Changing a nanobody against CqsS

The target is the CAI-1 autoinducer sensor kinase/phosphatase CqsS, from Pseudomonadota.

Target sequence: MPPLQQKPQQVLVVDDNKSVGDAFAALLDKLGYQHELCDSPERALQKLLRRPYDALLLDLQMPGIDGAALARQLRNRRGPNRHVPIIGISAYTPEQLTADQRALFDNYLMKPVRLDALSSALAEVFPAKD

Starting nanobody, numbered sequentially and not by an antibody scheme: QVQLVETGGGLVQAGGSLRLSCAASGNFDDLLLWGWFRQAPGKQRELVAAITLFSRTEYADSVKGRFTISRDNTKGSVYLQMNSLKPEDTAVYYCAASEFIDDPDDYDYWGRGTQVTVSS

Backbone model:
């Protein structure tokens, strides 16, 4: 038996579009990750202030909201997720973000998100095993 | 640990305007939600307007287009601009705030209220 059997990683998904959230849930299930879905940055921040997650998938194009605002709030607060890996999700390329916005994310995915891209992005943000 | 104080109430004629202010003191860094509520004599307290940390707003149908909620992050202040006032807007107005958004009627902190009276 490999000595490195570990609990499934817990991923929080923040996207106000139910169809997109459900698609992420299906992809995360296929990859063996546990997940929660949030449809607002307010609900996400409330969860993130109360318990730790292993990664955050954050939609940058939620209507009426600066998509990076949640990431900024997390980095500027004390709490269990101050340093949580954040993967930004957008229909735009990273070059369309400002340097300050890009600095908030540990990885970046363009919509539509495919299984292999999601798998790679999550693997890159988790600590390397030794 | 958070105290809220409303100002700006008073008597105004129908069609007039008032601006309510709510000042927070204490440790308000963890607040996620602010609201203005009102209670007229013999009626239940009702939500008038709410605003989140991310500036998303919600209004009661009876005030849409006439009232505007806003917030000043640097001062911990919340405002309610009330235009085109009607006699039915007469009530005690309360500022409220919460660290939670799970129940929009379950705010953690409440001010003492300020009277708004709109005469015909």
């Amino acid at each position: 038996m490999p000595p490195l059997q570990q609990k499934p990683q817990q991923v929080l998904v923040v996207d106000d579009n139910k169809s997109v959230g459900d698609a992420f849930a299906a992809l995360l299930d296929k990859l063996g990750y546990q997940h929660e879905l949030c449809d607002s940055p307010e609900r996400a921040l409330q969860k993130l202030l109360r318990r730790p997650y292993d990664a955050l998938l954050l939609d940058l194009q939620m209507p009426g909201i600066d998509g990076a605002a949640l990431a900024r709030q997390l980095r500027n607060r004390r709490g269990p997720n101050r340093h949580v890996p954040i993967i930004g999700i957008s229909a735009y390329t990273p070059e369309q973000l400002t340097a300050d916005q890009r600095a908030l994310f540990d990885n970046y995915l363009m919509k539509p998100v495919r299984l292999d891209a999601l798998s790679s992005a999550l693997a890159e943000v988790f600590p390397a095993k030794d | 640990q958070v105290q809220l104080v409303e100002t700006g109430g008073g008597l105004v004629q129908a069609g007039g305007s008032l601006r309510l202010s709510c000042a927070a003191s204490g440790n308000f860094d963890d607040l996620l939600l602010w609201g203005w509520f009102r209670q007229a004599p013999g009626k239940q307290r009702e939500l008038v307007a709410a605003i989140t940390l991310f500036s998303r707003t919600e209004y009661a149908d009876s005030v849409k287009g006439r009232f505007t909620i806003s917030r000043d992050n640097t001062k911990g202040s919340v405002y309610l601009q009330m235009n085109s006032l009607k006699p039915e807007d007469t009530a005690v107005y309360y500022c409220a705030a919460s660290e939670f958004i799970d129940d929009p009627d379950d705010y953690d902190y409440w001010g003492r209220g300020t009277q708004v009276t709109v005469s015909s």

Every structure and every verdict on binding here is computed, not measured.

What does Asp30Asn do in the nanobody's CDR1, where Asp30 forms a salt bridge with the target's Arg77? The change is predicted to strengthen binding, and this design becomes the template, the best design so far and the base for further changes. Asn30 only grazes the target's Leu49 and Arg77. The salt bridge therefore seems dispensable, although the contacts do not explain why a neutral amide does better.

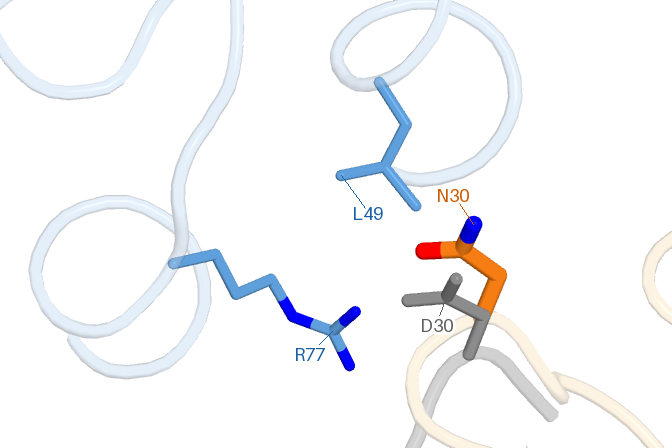
Asp30Asn is shown with the old side chain in gray, the new one in orange and the target's Leu49 and Arg77 in blue. Only one of the repeated predictions is pictured each time, with dashes for its possible hydrogen bonds; the discussion ignores those that don't recur across predictions.

How does Ile101His fare in CDR3? The binder's Ile101 rests against the target's Glu42 and Arg43 and makes a backbone hydrogen bond to its Gln46. The design scores far below the template and is set aside. No reliable binding arrangement emerges, so the new contacts are unknown. A flat, polar ring may be a poor substitute for a branched hydrocarbon lying along the carbon stems of those charged residues.

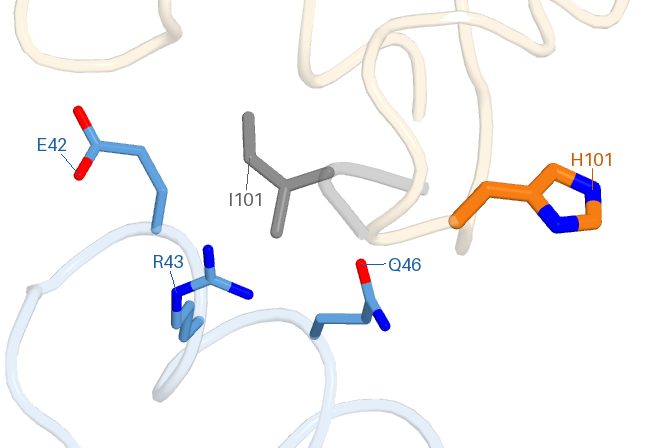
Ile101His is overlaid on the template's pose beside target residues Glu42, Arg43 and Gln46.

What happens with Thr52His/Phe100Tyr? In CDR2, Thr52 touches and hydrogen-bonds to the target's Glu42, while Phe100 in CDR3 lies against the target's Gln46 and Arg50. The pair is expected to reduce affinity greatly, and neither change is kept. The nanobody cannot be placed with confidence. Histidine may be too bulky to reproduce threonine's close hydrogen bond, but its effect cannot be separated from that of the added tyrosine hydroxyl.

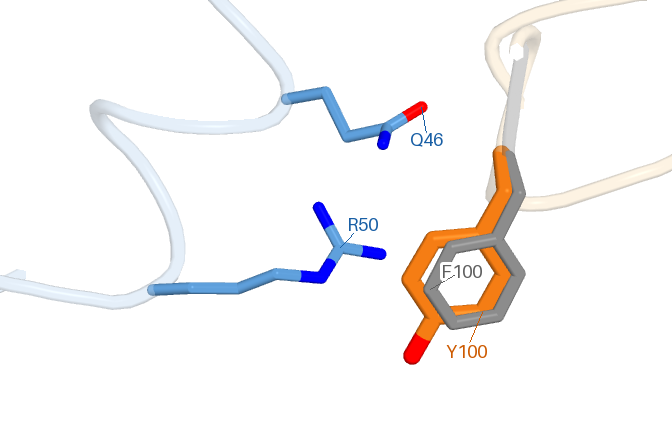
Phe100Tyr is laid onto the template's pose with the target's Gln46 and Arg50.

What is the effect of Phe54Tyr, which adds a single hydroxyl in CDR2? Phe54 sits among the target's Pro41, Glu42, Leu45, Ala69, Leu70 and Gln73, all in helices. This design is predicted to bind far worse, so Phe54 stays. With no dependable model of the complex, the likely reason comes from the old site: it is largely nonpolar, and a hydroxyl there may lack room or lose its water without finding a partner.

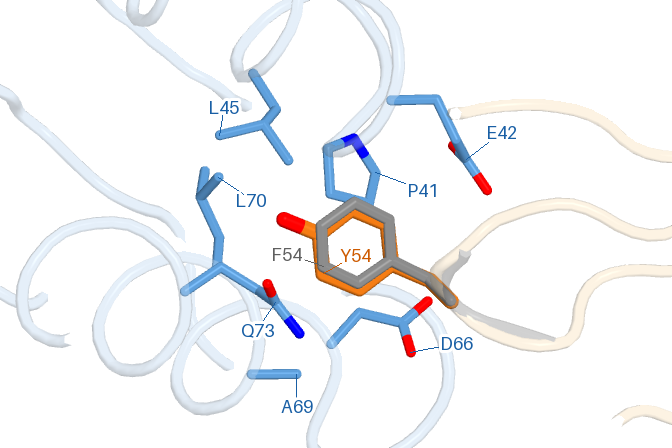
Phe54Tyr is superimposed on the template's pose among target residues including Pro41, Leu45, Ala69 and Leu70.

What follows from Arg56Lys, an exchange of one positive side chain for another? Arg56 in CDR2 touches the target's Pro41 and forms a salt bridge with its Glu42. The change is predicted to weaken binding and is dropped. Where the nanobody sits becomes uncertain. Charge alone appears insufficient, perhaps because arginine's longer reach and flat guanidinium group offer hydrogen bonds that lysine cannot match.

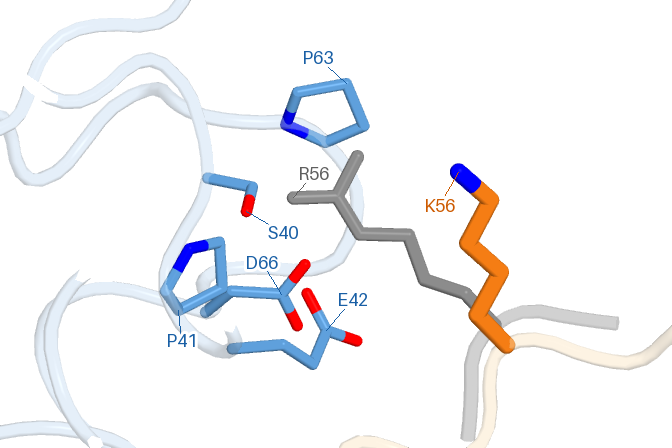
Arg56Lys appears with the target's Ser40, Pro41, Glu42, Pro63 and Asp66.

Where does Leu32His/Phe54Ile stand? Leu32 in CDR1 leans on the target's Leu45 and Gln46, and the binder's Phe54 occupies the patch around the same Leu45. The design falls far below the template, which is retained. No trustworthy contacts can be read from it. One change makes a hydrophobic contact polar and the other removes a broad aromatic face, so either or both could be responsible.

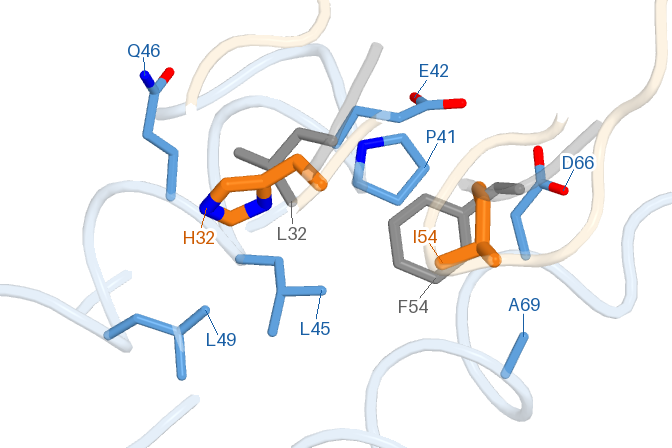
Leu32His/Phe54Ile is drawn with target residues including Pro41, Leu45, Gln46 and Ala69.

What comes of shrinking two CDR3 neighbors with Phe100Ser/Ile101Val? Phe100 contacts the target's Gln46 and Arg50, and Ile101 contacts its Glu42 and Arg43, with a backbone hydrogen bond to Gln46. The design is predicted to bind better, and both changes join Asn30 in the template. Ser100 only brushes Gln46 and Arg50, whereas Val101 preserves the contacts of isoleucine. The ring at position 100 thus seems unnecessary, and a smaller branched side chain seems enough at 101, though neither change can be credited alone.

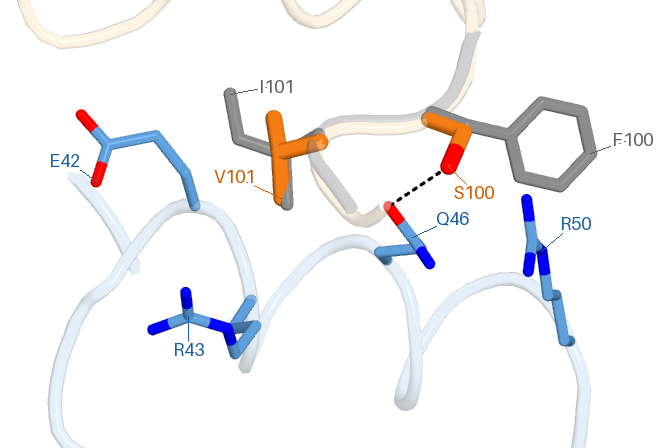
Phe100Ser/Ile101Val is shown against the target's Glu42, Arg43, Gln46 and Arg50.

How does the longer acid of Asp29Glu compare? Asp29 in CDR1 is linked to the target's Arg77 by a backbone hydrogen bond. Predicted binding is about the same, and the template keeps aspartate. Glu29 makes the same bond, which fits the idea that a backbone contact is fairly indifferent to side-chain length.

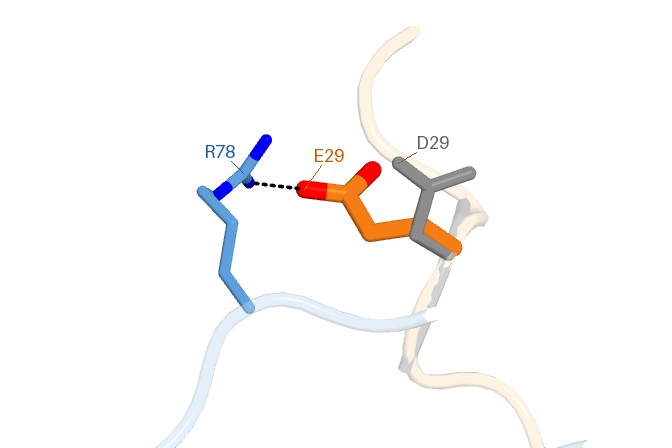
Asp29Glu is pictured with the target's Arg78.

What does a negative charge bring in Ser100Asp? The binder's Ser100 makes only glancing contact with the target's Gln46 and Arg50. This design scores about level with the template, so serine remains. Asp100 is just as loosely engaged with both residues. An acid near arginine might suggest a salt bridge, but none appears in the model, which may be why little changes.

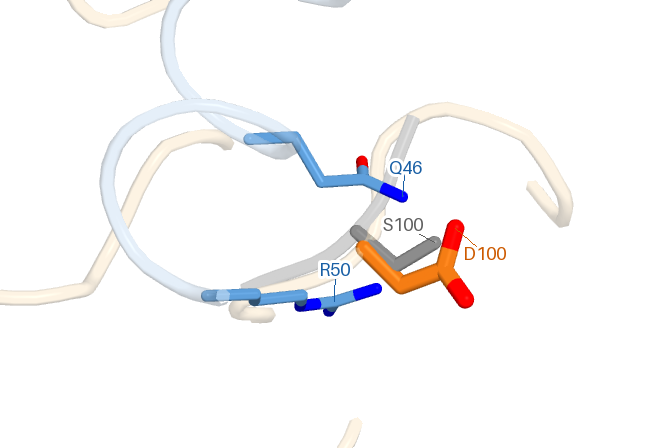
Ser100Asp is seen beside the target's Gln46 and Arg50.

How does the nanobody respond to Arg56Leu/Glu99Leu? Its Arg56 pairs with the target's Glu42, while Glu99 in CDR3 hardly reaches the target's Gln46 and Arg50. Together the changes are predicted to weaken binding sharply, and both are discarded. The complex is too uncertain to interpret. Leucine cannot form the salt bridge, a plausible cause given the lysine result, but the change at position 99 may also contribute.

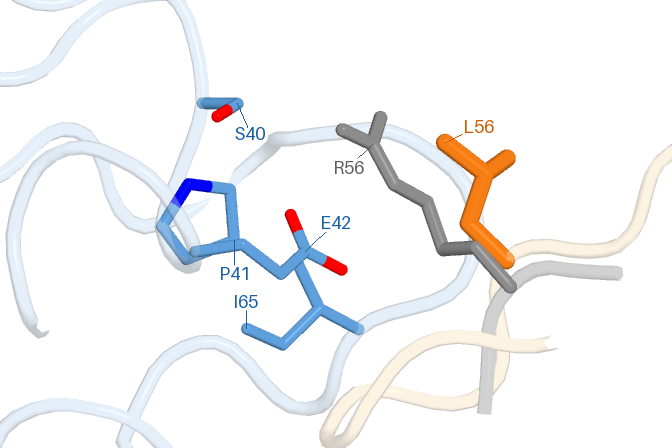
Arg56Leu is displayed with target residues Ser40, Pro41, Glu42 and Ile65.

What about Arg56Tyr, which puts an aromatic ring where the binder's arginine bridges to the target's Glu42? The design is predicted to bind much worse and is not adopted. It has no convincing placement on the target. Tyrosine is large and can donate a hydrogen bond, but it is uncharged. Taken with lysine, this suggests that the site favors arginine's charge and shape together.

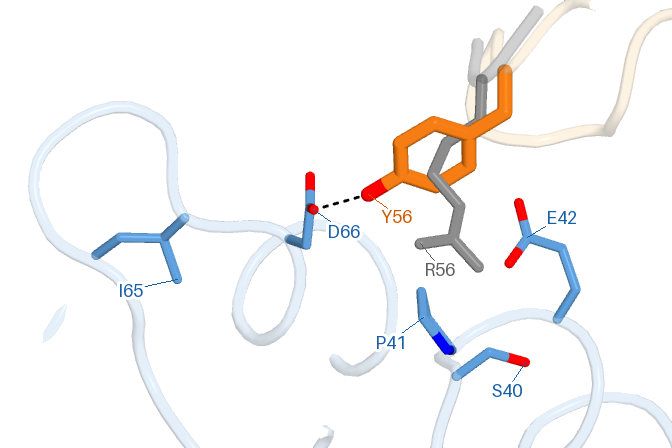
Arg56Tyr is shown near the target's Ser40, Pro41, Glu42, Ile65 and Asp66.

What results from Leu32Glu/Asp102Tyr? The binder's Leu32 lies against the target's Leu45 and Gln46, and Asp102 in CDR3 hydrogen-bonds to that same Gln46. A large reduction in affinity is expected, leaving the template as it is. The new contacts cannot be assigned reliably. Putting a charge beside Leu45 could be costly, as could replacing a small hydrogen-bond partner with a bulky ring, and this design does not distinguish the two.

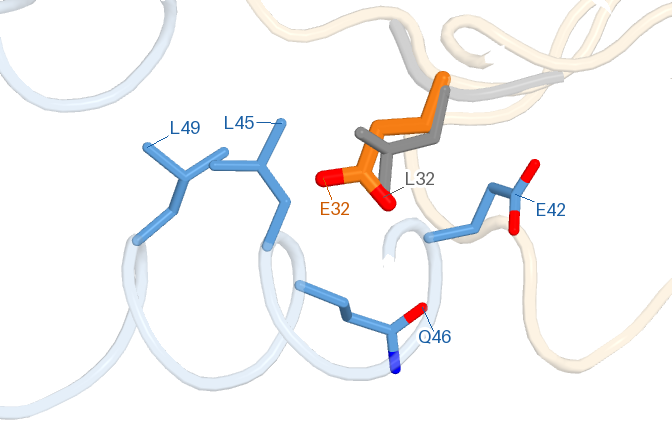
Leu32Glu is placed on the template's pose next to the target's Glu42, Leu45, Gln46 and Leu49.

How do two CDR2 changes behave together in Phe54Tyr/Arg56His? Phe54 fills the target patch that includes Pro41, Leu45, Ala69 and Leu70, and Arg56 holds the salt bridge to the target's Glu42. The design scores far below the template and goes no further. Its binding geometry is unresolved. Phe54Tyr alone already brings a large predicted loss, so the share due to histidine is unknown, though a shorter, mostly neutral side chain is unlikely to replace arginine.

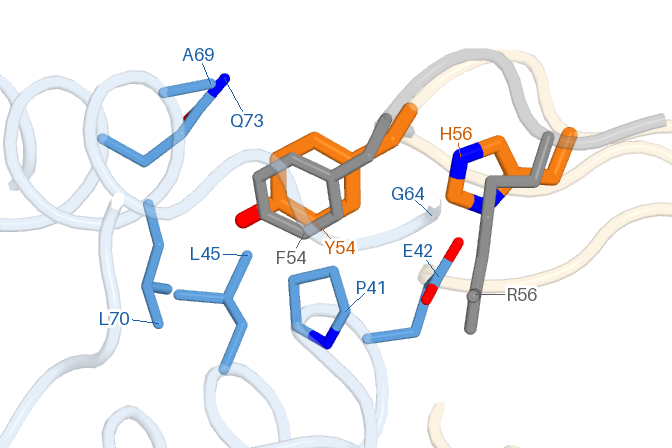
Phe54Tyr/Arg56His is drawn among target residues including Pro41, Glu42, Leu45 and Leu70.

What does Leu53Val/Ser100Leu yield? Leu53 in CDR2 rests on the target's Gln73, and the binder's Ser100 skims the target's Gln46 and Arg50. Expected affinity is essentially unchanged, and the pair is not carried forward. Val53 lightly touches the target's Leu45, Gln73 and Arg77, Leu100 settles against Gln46, and the binder's Arg56 gains contact with the target's Pro41. These shifts could each be unimportant, or they could cancel.

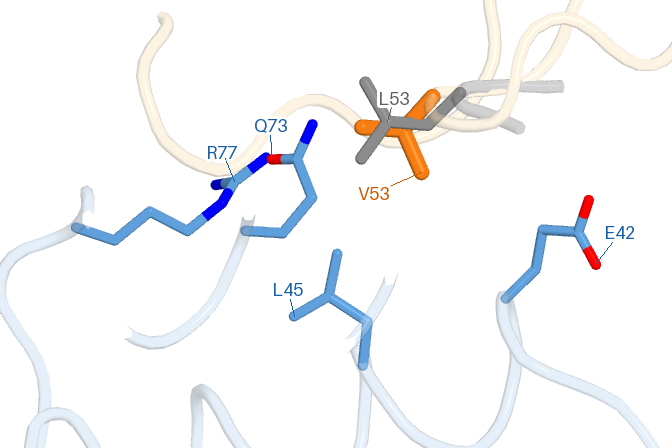
Leu53Val appears with the target's Glu42, Leu45, Gln73 and Arg77.

What happens when Leu32Met puts a longer, unbranched side chain where leucine meets the target's Leu45 and Gln46? The change is expected to reduce affinity, so Leu32 is retained. Met32 keeps both contacts and also reaches the target's Glu42. Elsewhere, the binder's Asp102 gains a salt bridge to the target's Arg50, while Val101 loses contact with the target's Arg43. Methionine's flexibility or the disturbed CDR3 packing may outweigh the additions, but the contacts alone do not settle it.

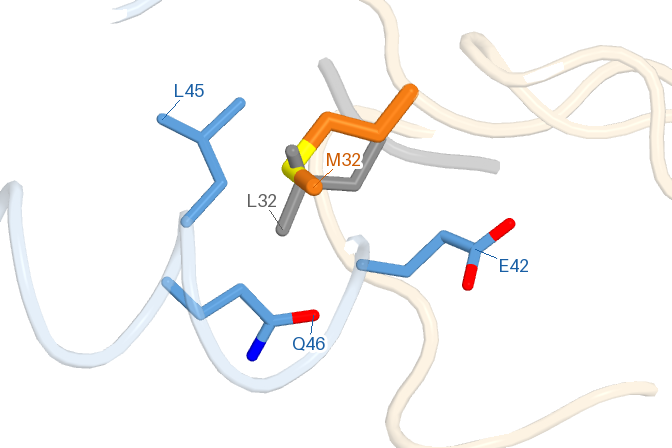
Leu32Met is pictured against target residues Glu42, Leu45 and Gln46.

What does Leu53Val do by itself, shortening the binder side chain that rests on the target's Gln73? It is expected to enhance affinity and enters the template. Val53 now sits against the target's Leu45, and the binder's Arg56 again picks up the target's Pro41. Trading a polar neighbor for a hydrophobic one plausibly suits valine. Because the earlier pair differs only by Ser100Leu, leucine at position 100 appears to offset the gain in that design.

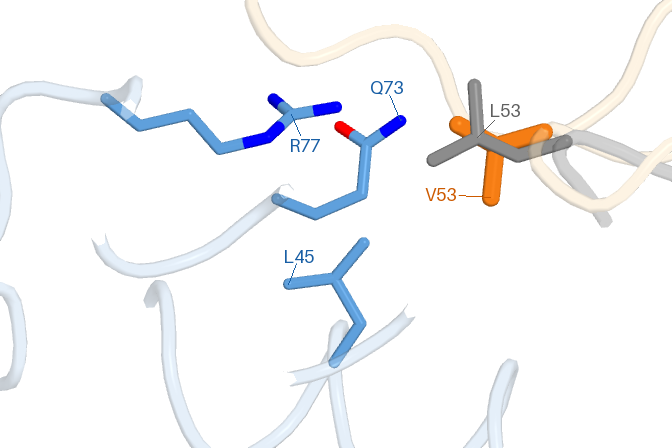
Leu53Val is shown with the target's Leu45, Gln73 and Arg77.

The best design overall carries Asp30Asn/Leu53Val/Phe100Ser/Ile101Val. It is predicted to bind far better than the starting nanobody, and its interface is modelled with moderate confidence.

Final sequence: QVQLVETGGGLVQAGGSLRLSCAASGNFDNLLLWGWFRQAPGKQRELVAAITVFSRTEYADSVKGRFTISRDNTKGSVYLQMNSLKPEDTAVYYCAASESVDDPDDYDYWGRGTQVTVSS

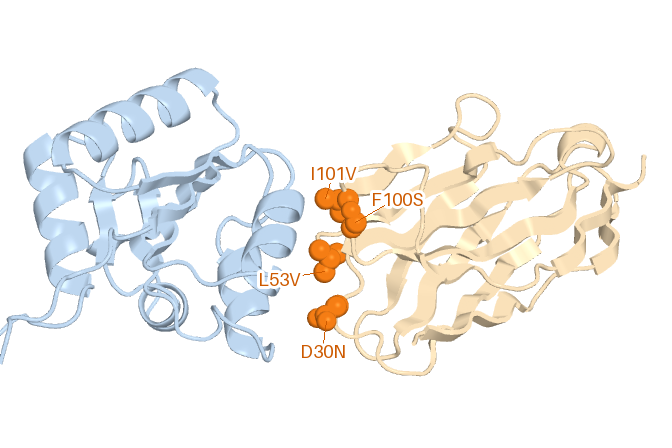
The whole final complex shows the target in pale blue and the binder in pale orange, with side chains that differ from the start as orange spheres.

The predictions favor a binder that covers the nonpolar surface around the target's Leu45 and supplies polar partners for its Glu42 and Gln46. On the binder, that means phenylalanine at 54, without an added hydroxyl, supported by valine at 53 and leucine at 32. Position 56 calls for arginine, whose salt bridge to the target's Glu42 is accompanied by a hydrogen bond from the binder's Thr52. In CDR3, position 101 suits a branched aliphatic residue such as valine, and Asp102 hydrogen-bonds to the target's Gln46. The case for Thr52 and Asp102 is less direct, since neither is changed alone.

Other binder positions look more forgiving. Neutral asparagine is preferred to aspartate at 30, either acid serves at 29, and a small polar residue suffices at 100. The predictions argue against tyrosine at 54, histidine at 101, methionine at 32 and every replacement tried for Arg56, even lysine. Polar residues at 32 also look risky, though they appear only in paired changes. Against this target, a close fit at the central positions is favored over simply adding bulk or salt bridges.